# A minibinder against 8-oxo-dGTP diphosphatase

Our target is an 8-oxo-dGTP diphosphatase from the Patescibacteria group, an enzyme of a kind that clears away oxidized nucleotides. The site spans several strands and their neighboring loops and helices, mixing aromatic side chains with many lysines and arginines.

Target sequence: MVIKQYPNVAVKIIIKWKDRILIRRHKNGVFDFPGGRMEFGETVLGALKRELKEELSYNLVKEPRFLDVYNYISKNKKRHSVFLNYILVLKNKPILVDKEGAKNLWLTKQEFISKKIIKEREFLDKIFK

Our binder has 63 residues, forming three helices and a long loop as a tail.

Starting sequence: MRKRLASVLAQLRKGGDHEAAALVLAAADAVGNPTDEEVDDIAREVLSELHPDRMPFVVDPPD

Predicted starting complex, target first:
Amino acid sequence: MVIKQYPNVAVKIIIKWKDRILIRRHKNGVFDFPGGRMEFGETVLGALKRELKEELSYNLVKEPRFLDVYNYISKNKKRHSVFLNYILVLKNKPILVDKEGAKNLWLTKQEFISKKIIKEREFLDKIFK
Amino acid sequence: MRKRLASVLAQLRKGGDHEAAALVLAAADAVGNPTDEEVDDIAREVLSELHPDRMPFVVDPPD
Repeated sequence: MVIKQYPNVAVKIIIKWKDRILIRRHKNGVFDFPGGRMEFGETVLGALKRELKEELSYNLVKEPRFLDVYNYISKNKKRHSVFLNYILVLKNKPILVDKEGAKNLWLTKQEFISKKIIKEREFLDKIFK
Repeated sequence: MRKRLASVLAQLRKGGDHEAAALVLAAADAVGNPTDEEVDDIAREVLSELHPDRMPFVVDPPD
């Protein structure tokens, strides 16, 4: 029996305030943007609202802007993830809660570079512009 | 070089991600004395396999 495989689809949101971007540092040392796997039947905005409430205790009100799609296929081709990336620019620093064992960090572009968070320089430049 | 690998393994283990630590160690042993960049690439690949809903970012070293 052949099991048909589909890529994982996740929504991610890049939240900017001043010259900083929110990123979460997990217990194992991995950074990640807020967001996660879309559930069956969810709209993109619905998935973003659910994930932000779960991960940050943040009620998303302002509609985020679509940024791009990141299509990730691992070298051994056993993992295929499609990330729907959104961007949200805030004038005021939101009140966030550290949840699910991750710490919320507001990092500058230079801090992203020094920690080597994002390998792709074009994407890094895009989110900080 | 050995410092970066040890730091990455320590952080993965501290965070309870023992499967990731074991896979990173095994891949690093296969390379034989990997550079810091090779360590980060190994960790990124292992973590993308184990955590497919996370962006493929590097491991931040322990404090």

Every structure and binding outcome here is computed, and none is measured. In each round, a script makes substitutions in the parent, the best binder so far, and we compare the two.

## The helices and the tail

Round 1 makes Q11M and E45V. The binder's Gln11 hydrogen-bonds to target Arg25 and the Lys27 backbone, and its Glu45 to target Tyr72 and the Lys75 backbone. Modelling suggests poorer binding, and no reliable pose emerges. Neither greasy side chain can make those bonds, which may explain the loss.

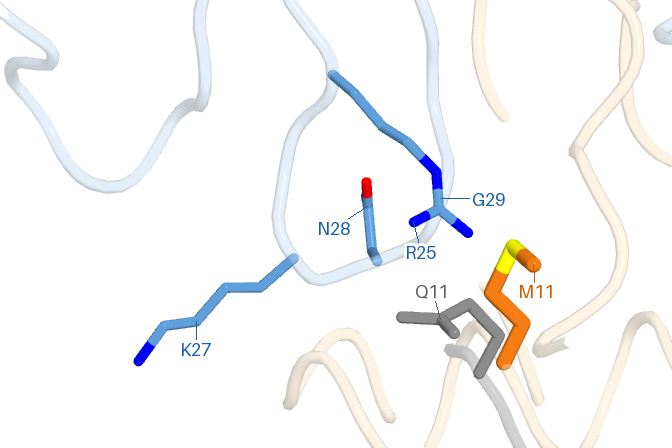
Q11M near target Arg25, Lys27, Asn28 and Gly29, with the old side chain gray, the new one orange and target residues blue. Throughout, dashed lines are the polar contacts of just the one model drawn; the text goes by what most predictions agree on, which may be fewer bonds.

Round 2 combines H51T, M55F and F57W. The binder's His51 grazes target Asn28, while its Met55 rests on target Lys12, Tyr70 and Phe83, and its Phe57 on a patch including Phe31, Phe33 and Ile117. Under these substitutions, predicted binding is worse. The pose is uncertain, but the larger rings may crowd the site.

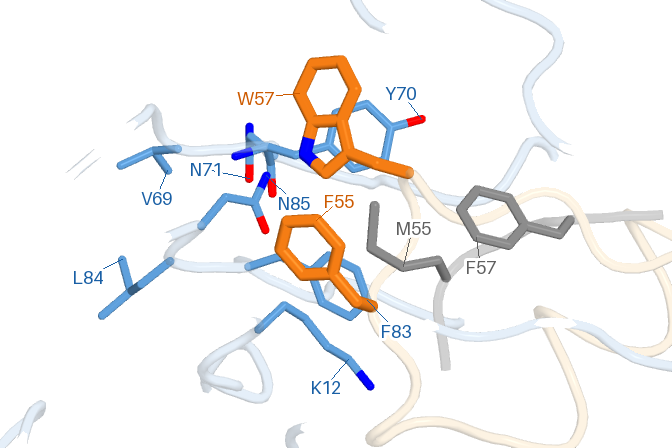
F57W and M55F, laid onto the parent's pose, near target Lys12, Tyr70, Phe83 and Asn85.

Round 3 tries Q11R, R54H and D60E. Besides Gln11, this changes the binder's Arg54, lying against target His26 and Asp32, and its Asp60, salt-bridged to target Arg25 and Lys115. In summary, the prediction is a neutral change. Arg11 loses the glutamine's hydrogen bonds, but His54 keeps its neighbors and Glu60 keeps the bridges, probably preserving what matters.

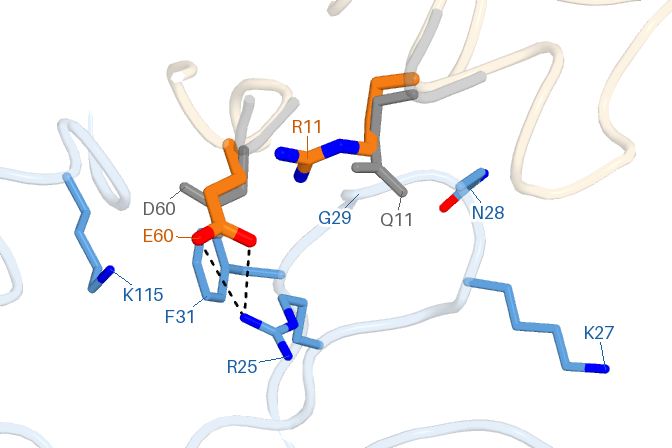
D60E and Q11R near target Arg25, Lys27, Gly29 and Lys115.

Round 4 pairs Q11R with R54A, again changing the contacts to target Arg25 and Lys27, and to His26 and Asp32. The pair appears to have no effect on predicted binding. Arg11 rests only on target Gly29, and Ala54 only on Asp32, so the long side chain at 54 seems dispensable.

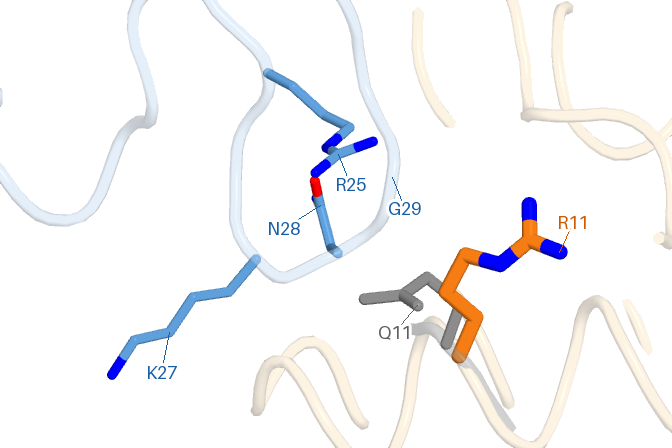
Q11R beside target Arg25, Lys27, Asn28 and Gly29.

## The tail against the target's strands

Round 5 makes P56M alone, replacing a proline that sits against target Tyr70 and Tyr72. The calculation suggests better binding, and this becomes the parent. Met56 merely brushes target Val30, while the binder's Met55 gains target Asn85 and its Glu45 loses its hydrogen bonds. These contacts hardly explain the gain, though removing proline's rigid ring may let the tail settle differently.

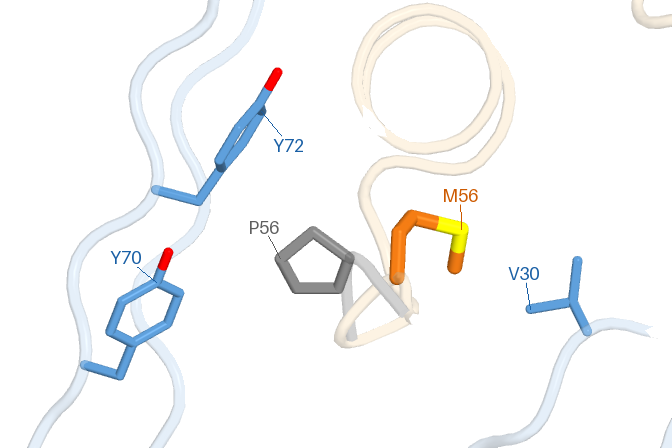
P56M with target Val30, Tyr70 and Tyr72.

Round 6 brings D53G, R54E and D60T. In the parent, Asp53 bridges to target Arg37, Arg54 lies on target Asp32, and Asp60 bridges to target Arg25 and Lys115. Under this trio, predicted binding is worse, with no dependable pose. Removing acids from basic partners, while putting another beside the target's Asp32, plausibly spoils the charge match.

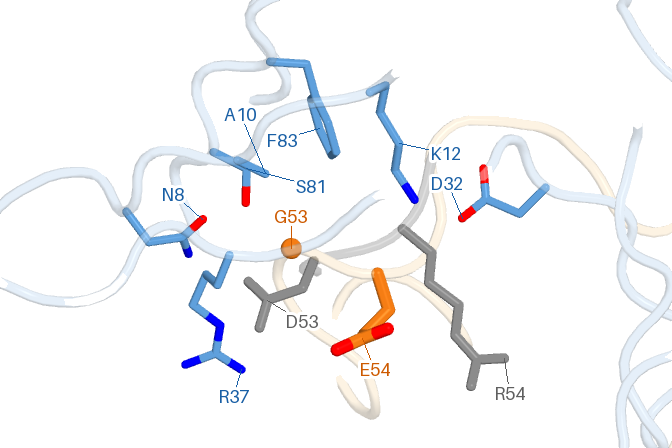
D53G and R54E near target Lys12, Asp32 and Arg37.

Round 7 tests L12Y, D53K and V58Q. The binder's Leu12 touches target Asn28, its Asp53 pairs with target Arg37, and its Val58 leans on target Lys116 and Ile117. The predicted result is a large setback, and the binder cannot be placed reliably. Lysine facing the target's arginine is one suspect, and lost hydrophobic packing at 58 is another.

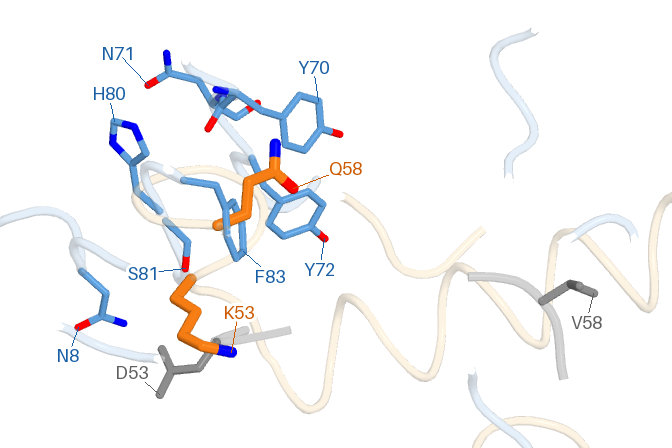
D53K and V58Q, laid onto the parent's pose, near target Asn8, Tyr70, Tyr72 and Phe83.

Round 8 makes E45V and M55A. The binder's Glu45 now rests on target Lys75, and its Met55 on target Lys12, Phe83 and Asn85. The pair appears to impair predicted binding, leaving the pose unresolved. Alanine may underfill the methionine's space, but E45V also features in round 1, so either could be responsible.

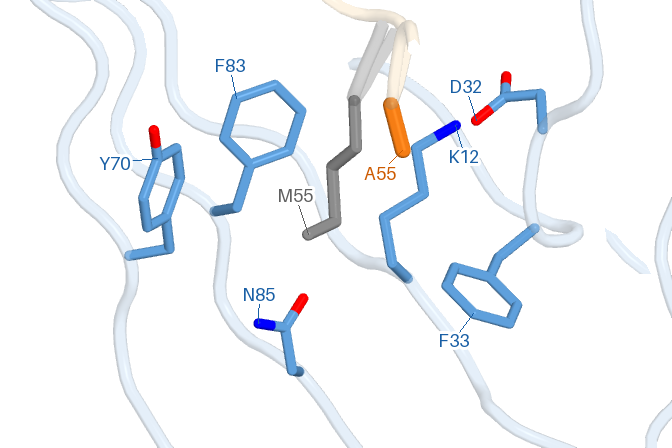
M55A among target Lys12, Phe33, Tyr70, Phe83 and Asn85.

Round 9 combines L12K, R54Y and D60L, at residues touching, respectively, target Asn28, His26 and Asp32, and Arg25 and Lys115. Modelling suggests poorer binding and offers no trustworthy pose. Leucine cannot keep Asp60's salt bridges, a likely cost that we cannot separate from the other substitutions.

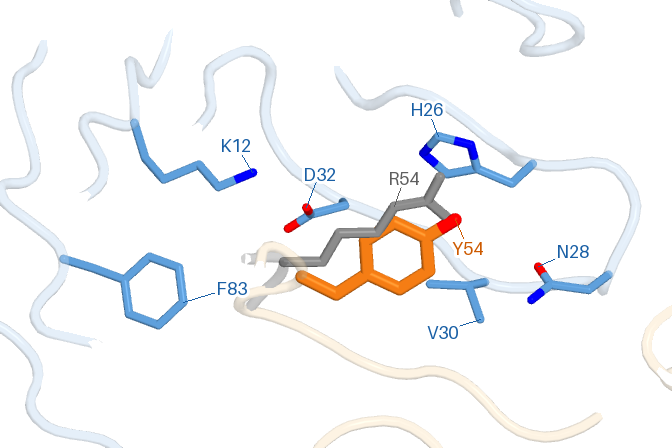
R54Y near target Lys12, His26, Val30 and Asp32.

## The helices along the target's loops

Round 10 isolates Q11R, replacing the glutamine bonded to target Arg25 and Lys27. Under Q11R, predicted binding is essentially unaffected. The arginine keeps the packing on target Asn28 and Gly29 but brings its charge close to Arg25. Elsewhere, the binder's Val58 gains a backbone bond to target Phe31, so gains and losses may cancel.

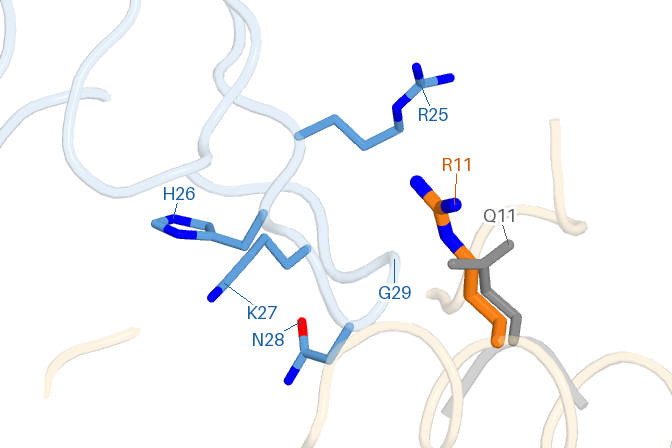
Q11R alongside target Arg25, Lys27, Asn28 and Gly29.

Round 11 makes L47F, where the leucine in the binder's third helix meets target Val30. The prediction is a setback, without a well-defined pose. Both side chains are hydrophobic, so the ring's size or shape is the likely problem.

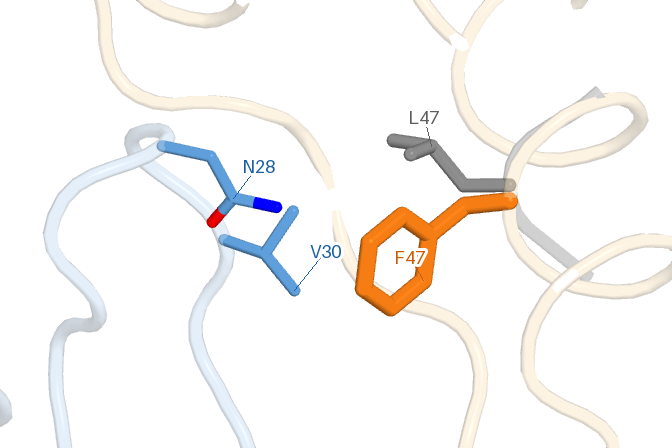
L47F near target Asn28 and Val30.

Round 12 returns to Q11R with R54A, now on the Met56 parent, where Gln11 still bonds to target Arg25 and Lys27, and Arg54 lies on target His26 and Asp32. The pair appears to improve predicted binding and is carried forward. Arg11 bonds to the Lys27 backbone, Ala54 makes only glancing contacts, and the backbone bond to target Arg79 passes from binder Glu49 to Ser48 and Pro52.

Since Q11R alone is neutral, R54A seems to tip the balance, perhaps by giving the tail room. The same pair is neutral in round 4, so the benefit apparently depends on Met56.

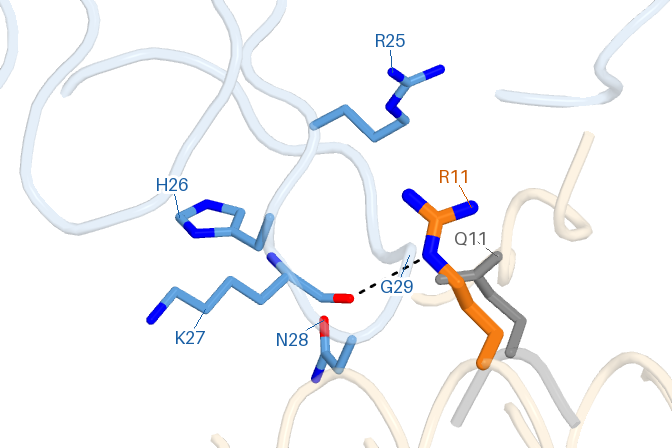
Q11R with target Arg25, His26, Lys27, Asn28 and Gly29.

Round 13 tries G15E and S48M. The binder's Gly15 skims target Lys27 and Asn28, and its Ser48 hydrogen-bonds to target Tyr72. The calculation suggests much poorer binding, and no convincing pose is found. Both substitutions add bulk where there may be little space.

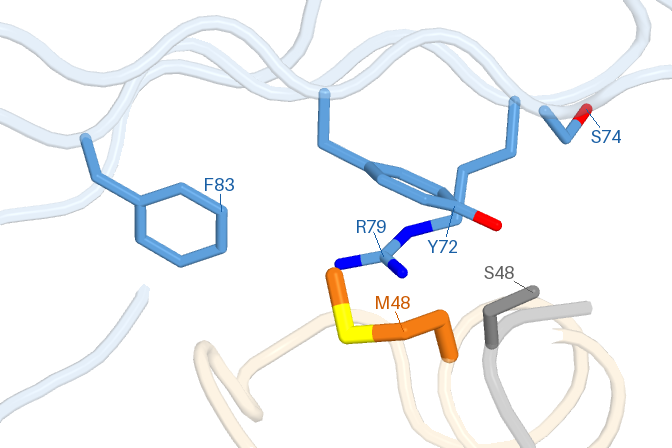
S48M near target Tyr72, Ser74, Arg79 and Phe83.

Round 14 makes R11E, H51Y and D60E. The binder's Arg11 bonds to target Lys27, its His51 grazes target Asn28 and Arg79, and its Asp60 bridges to target Arg25 and Lys115. Under these substitutions, predicted binding is worse.

Glu60 keeps its bridges, and Tyr51 only brushes Asn28. Glu11 gains a salt bridge to Arg25 but gives up the Lys27 bond and the packing on Asn28 and Gly29. An attractive new charge pair evidently need not improve the whole design.

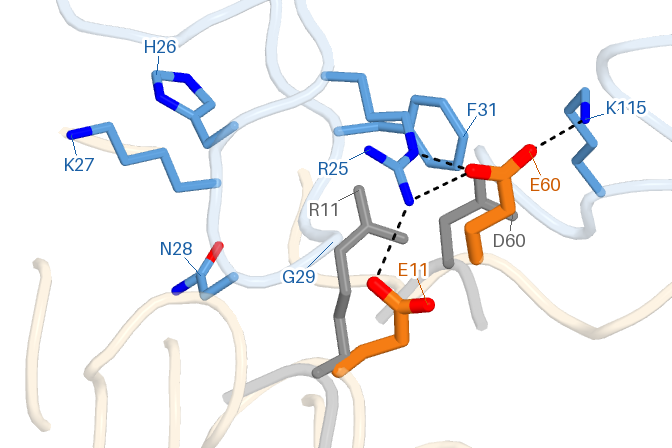
D60E and R11E near target Arg25, Lys27, Gly29 and Lys115.

## The tail and the binder's outer surface

Round 15 combines A22E, F57P and P61D. In this parent, Phe57 only brushes target Val30 and Arg79, while Ala22 and Pro61 have no lasting target contact. The prediction is an improvement, and we keep all three.

Pro57 lightly touches target Val30 and Phe31, and the new acids find no steady partner. Elsewhere, binder Glu37 bridges to target Lys119, and binder Glu49 bonds to target Tyr72. Added negative charge may suit this basic site, or proline may stiffen the tail, but neither is tested alone.

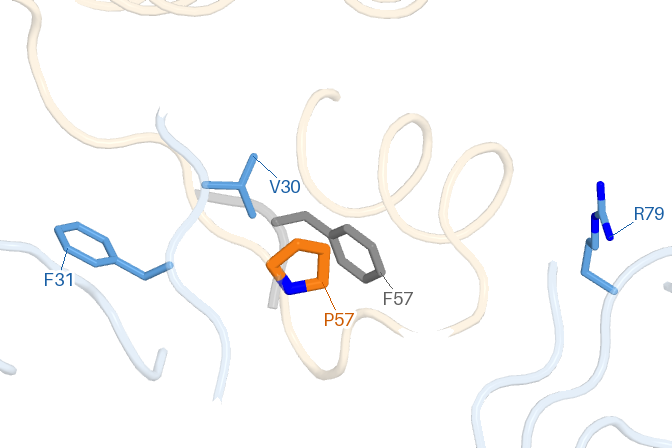
F57P near target Val30, Phe31 and Arg79.

Round 16 tests D17E, L47N and P52K. The binder's Asp17 hydrogen-bonds to target Asn28, its Leu47 rests on target Val30, and its Pro52 backbone bonds to target Ser81. The trio appears to impair predicted binding severely, and the pose becomes unreliable. Asparagine may weaken the hydrophobic contact, while lysine adds positive charge near target Arg79.

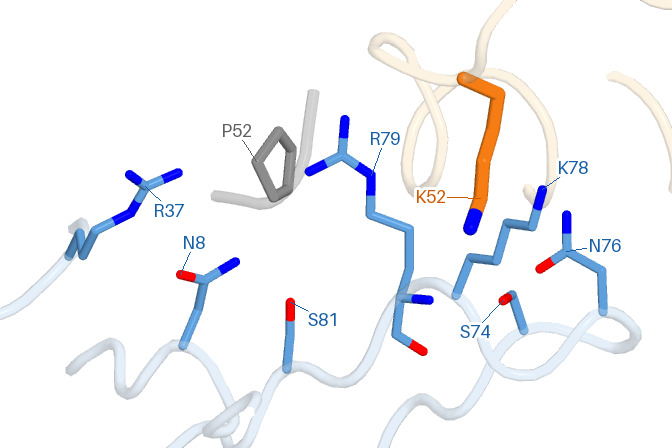
P52K, laid onto the parent's pose, near target Arg37, Arg79 and Ser81.

Round 17 makes R2N, E19A and L23Q, at binder positions with no persistent target contact. Modelling suggests better binding, and the substitutions are kept. The new residues also stay clear of the target, yet binder Arg44 gains a hydrogen bond to target Tyr70, and binder Asp53 to the target's Arg37 backbone. Any effect is presumably indirect.

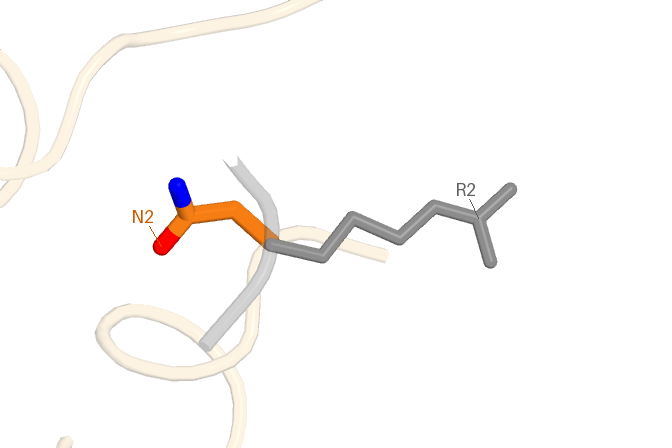
R2N, with no target residue close enough to be drawn.

## What the target wants

The best design is this last one, carrying the substitutions from rounds 5, 12, 15 and 17. It has a confidently modelled interface and is predicted to bind far better than the start.

Final sequence: MNKRLASVLARLRKGGDHAAAEQVLAAADAVGNPTDEEVDDIAREVLSELHPDAMMPVVDDPD

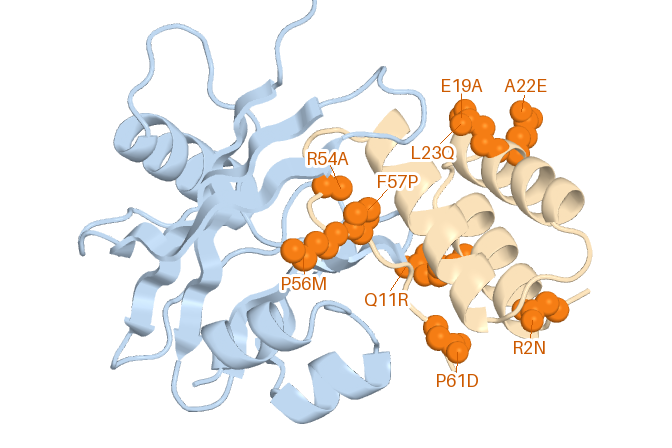
The final complex, with the target pale blue, the binder pale orange and side chains that differ from the start as orange spheres.

The predictions favor flexible hydrophobic side chains in the binder's tail. Its Met55 lies against target Lys12, Phe33, Tyr70 and Phe83, and its Met56 now reaches Tyr70, Ile118 and Phe123. Its Val58 packs on target Lys116 and Ile117 and pairs backbones with Phe31. Beside the methionines, a small residue suits position 54.

Around this core, the predictions favor acids facing the target's bases: binder Asp60 with Arg25 and Lys115, Asp53 with Arg37, Glu49 with Arg79, and Glu37 and Asp41 with Lys119. On the helices, they favor leucine at 47 against target Val30, glutamate at 45 by target Tyr72 and Lys75, and glutamine or arginine at 11 to reach the target's Lys27 backbone.

They disfavor phenylalanine at 47. More tentatively, because these substitutions come in groups, they argue against removing the acids at 45, 53 or 60, resizing Met55, adding bulk at 15 or 48, or placing lysine at 52 or 53.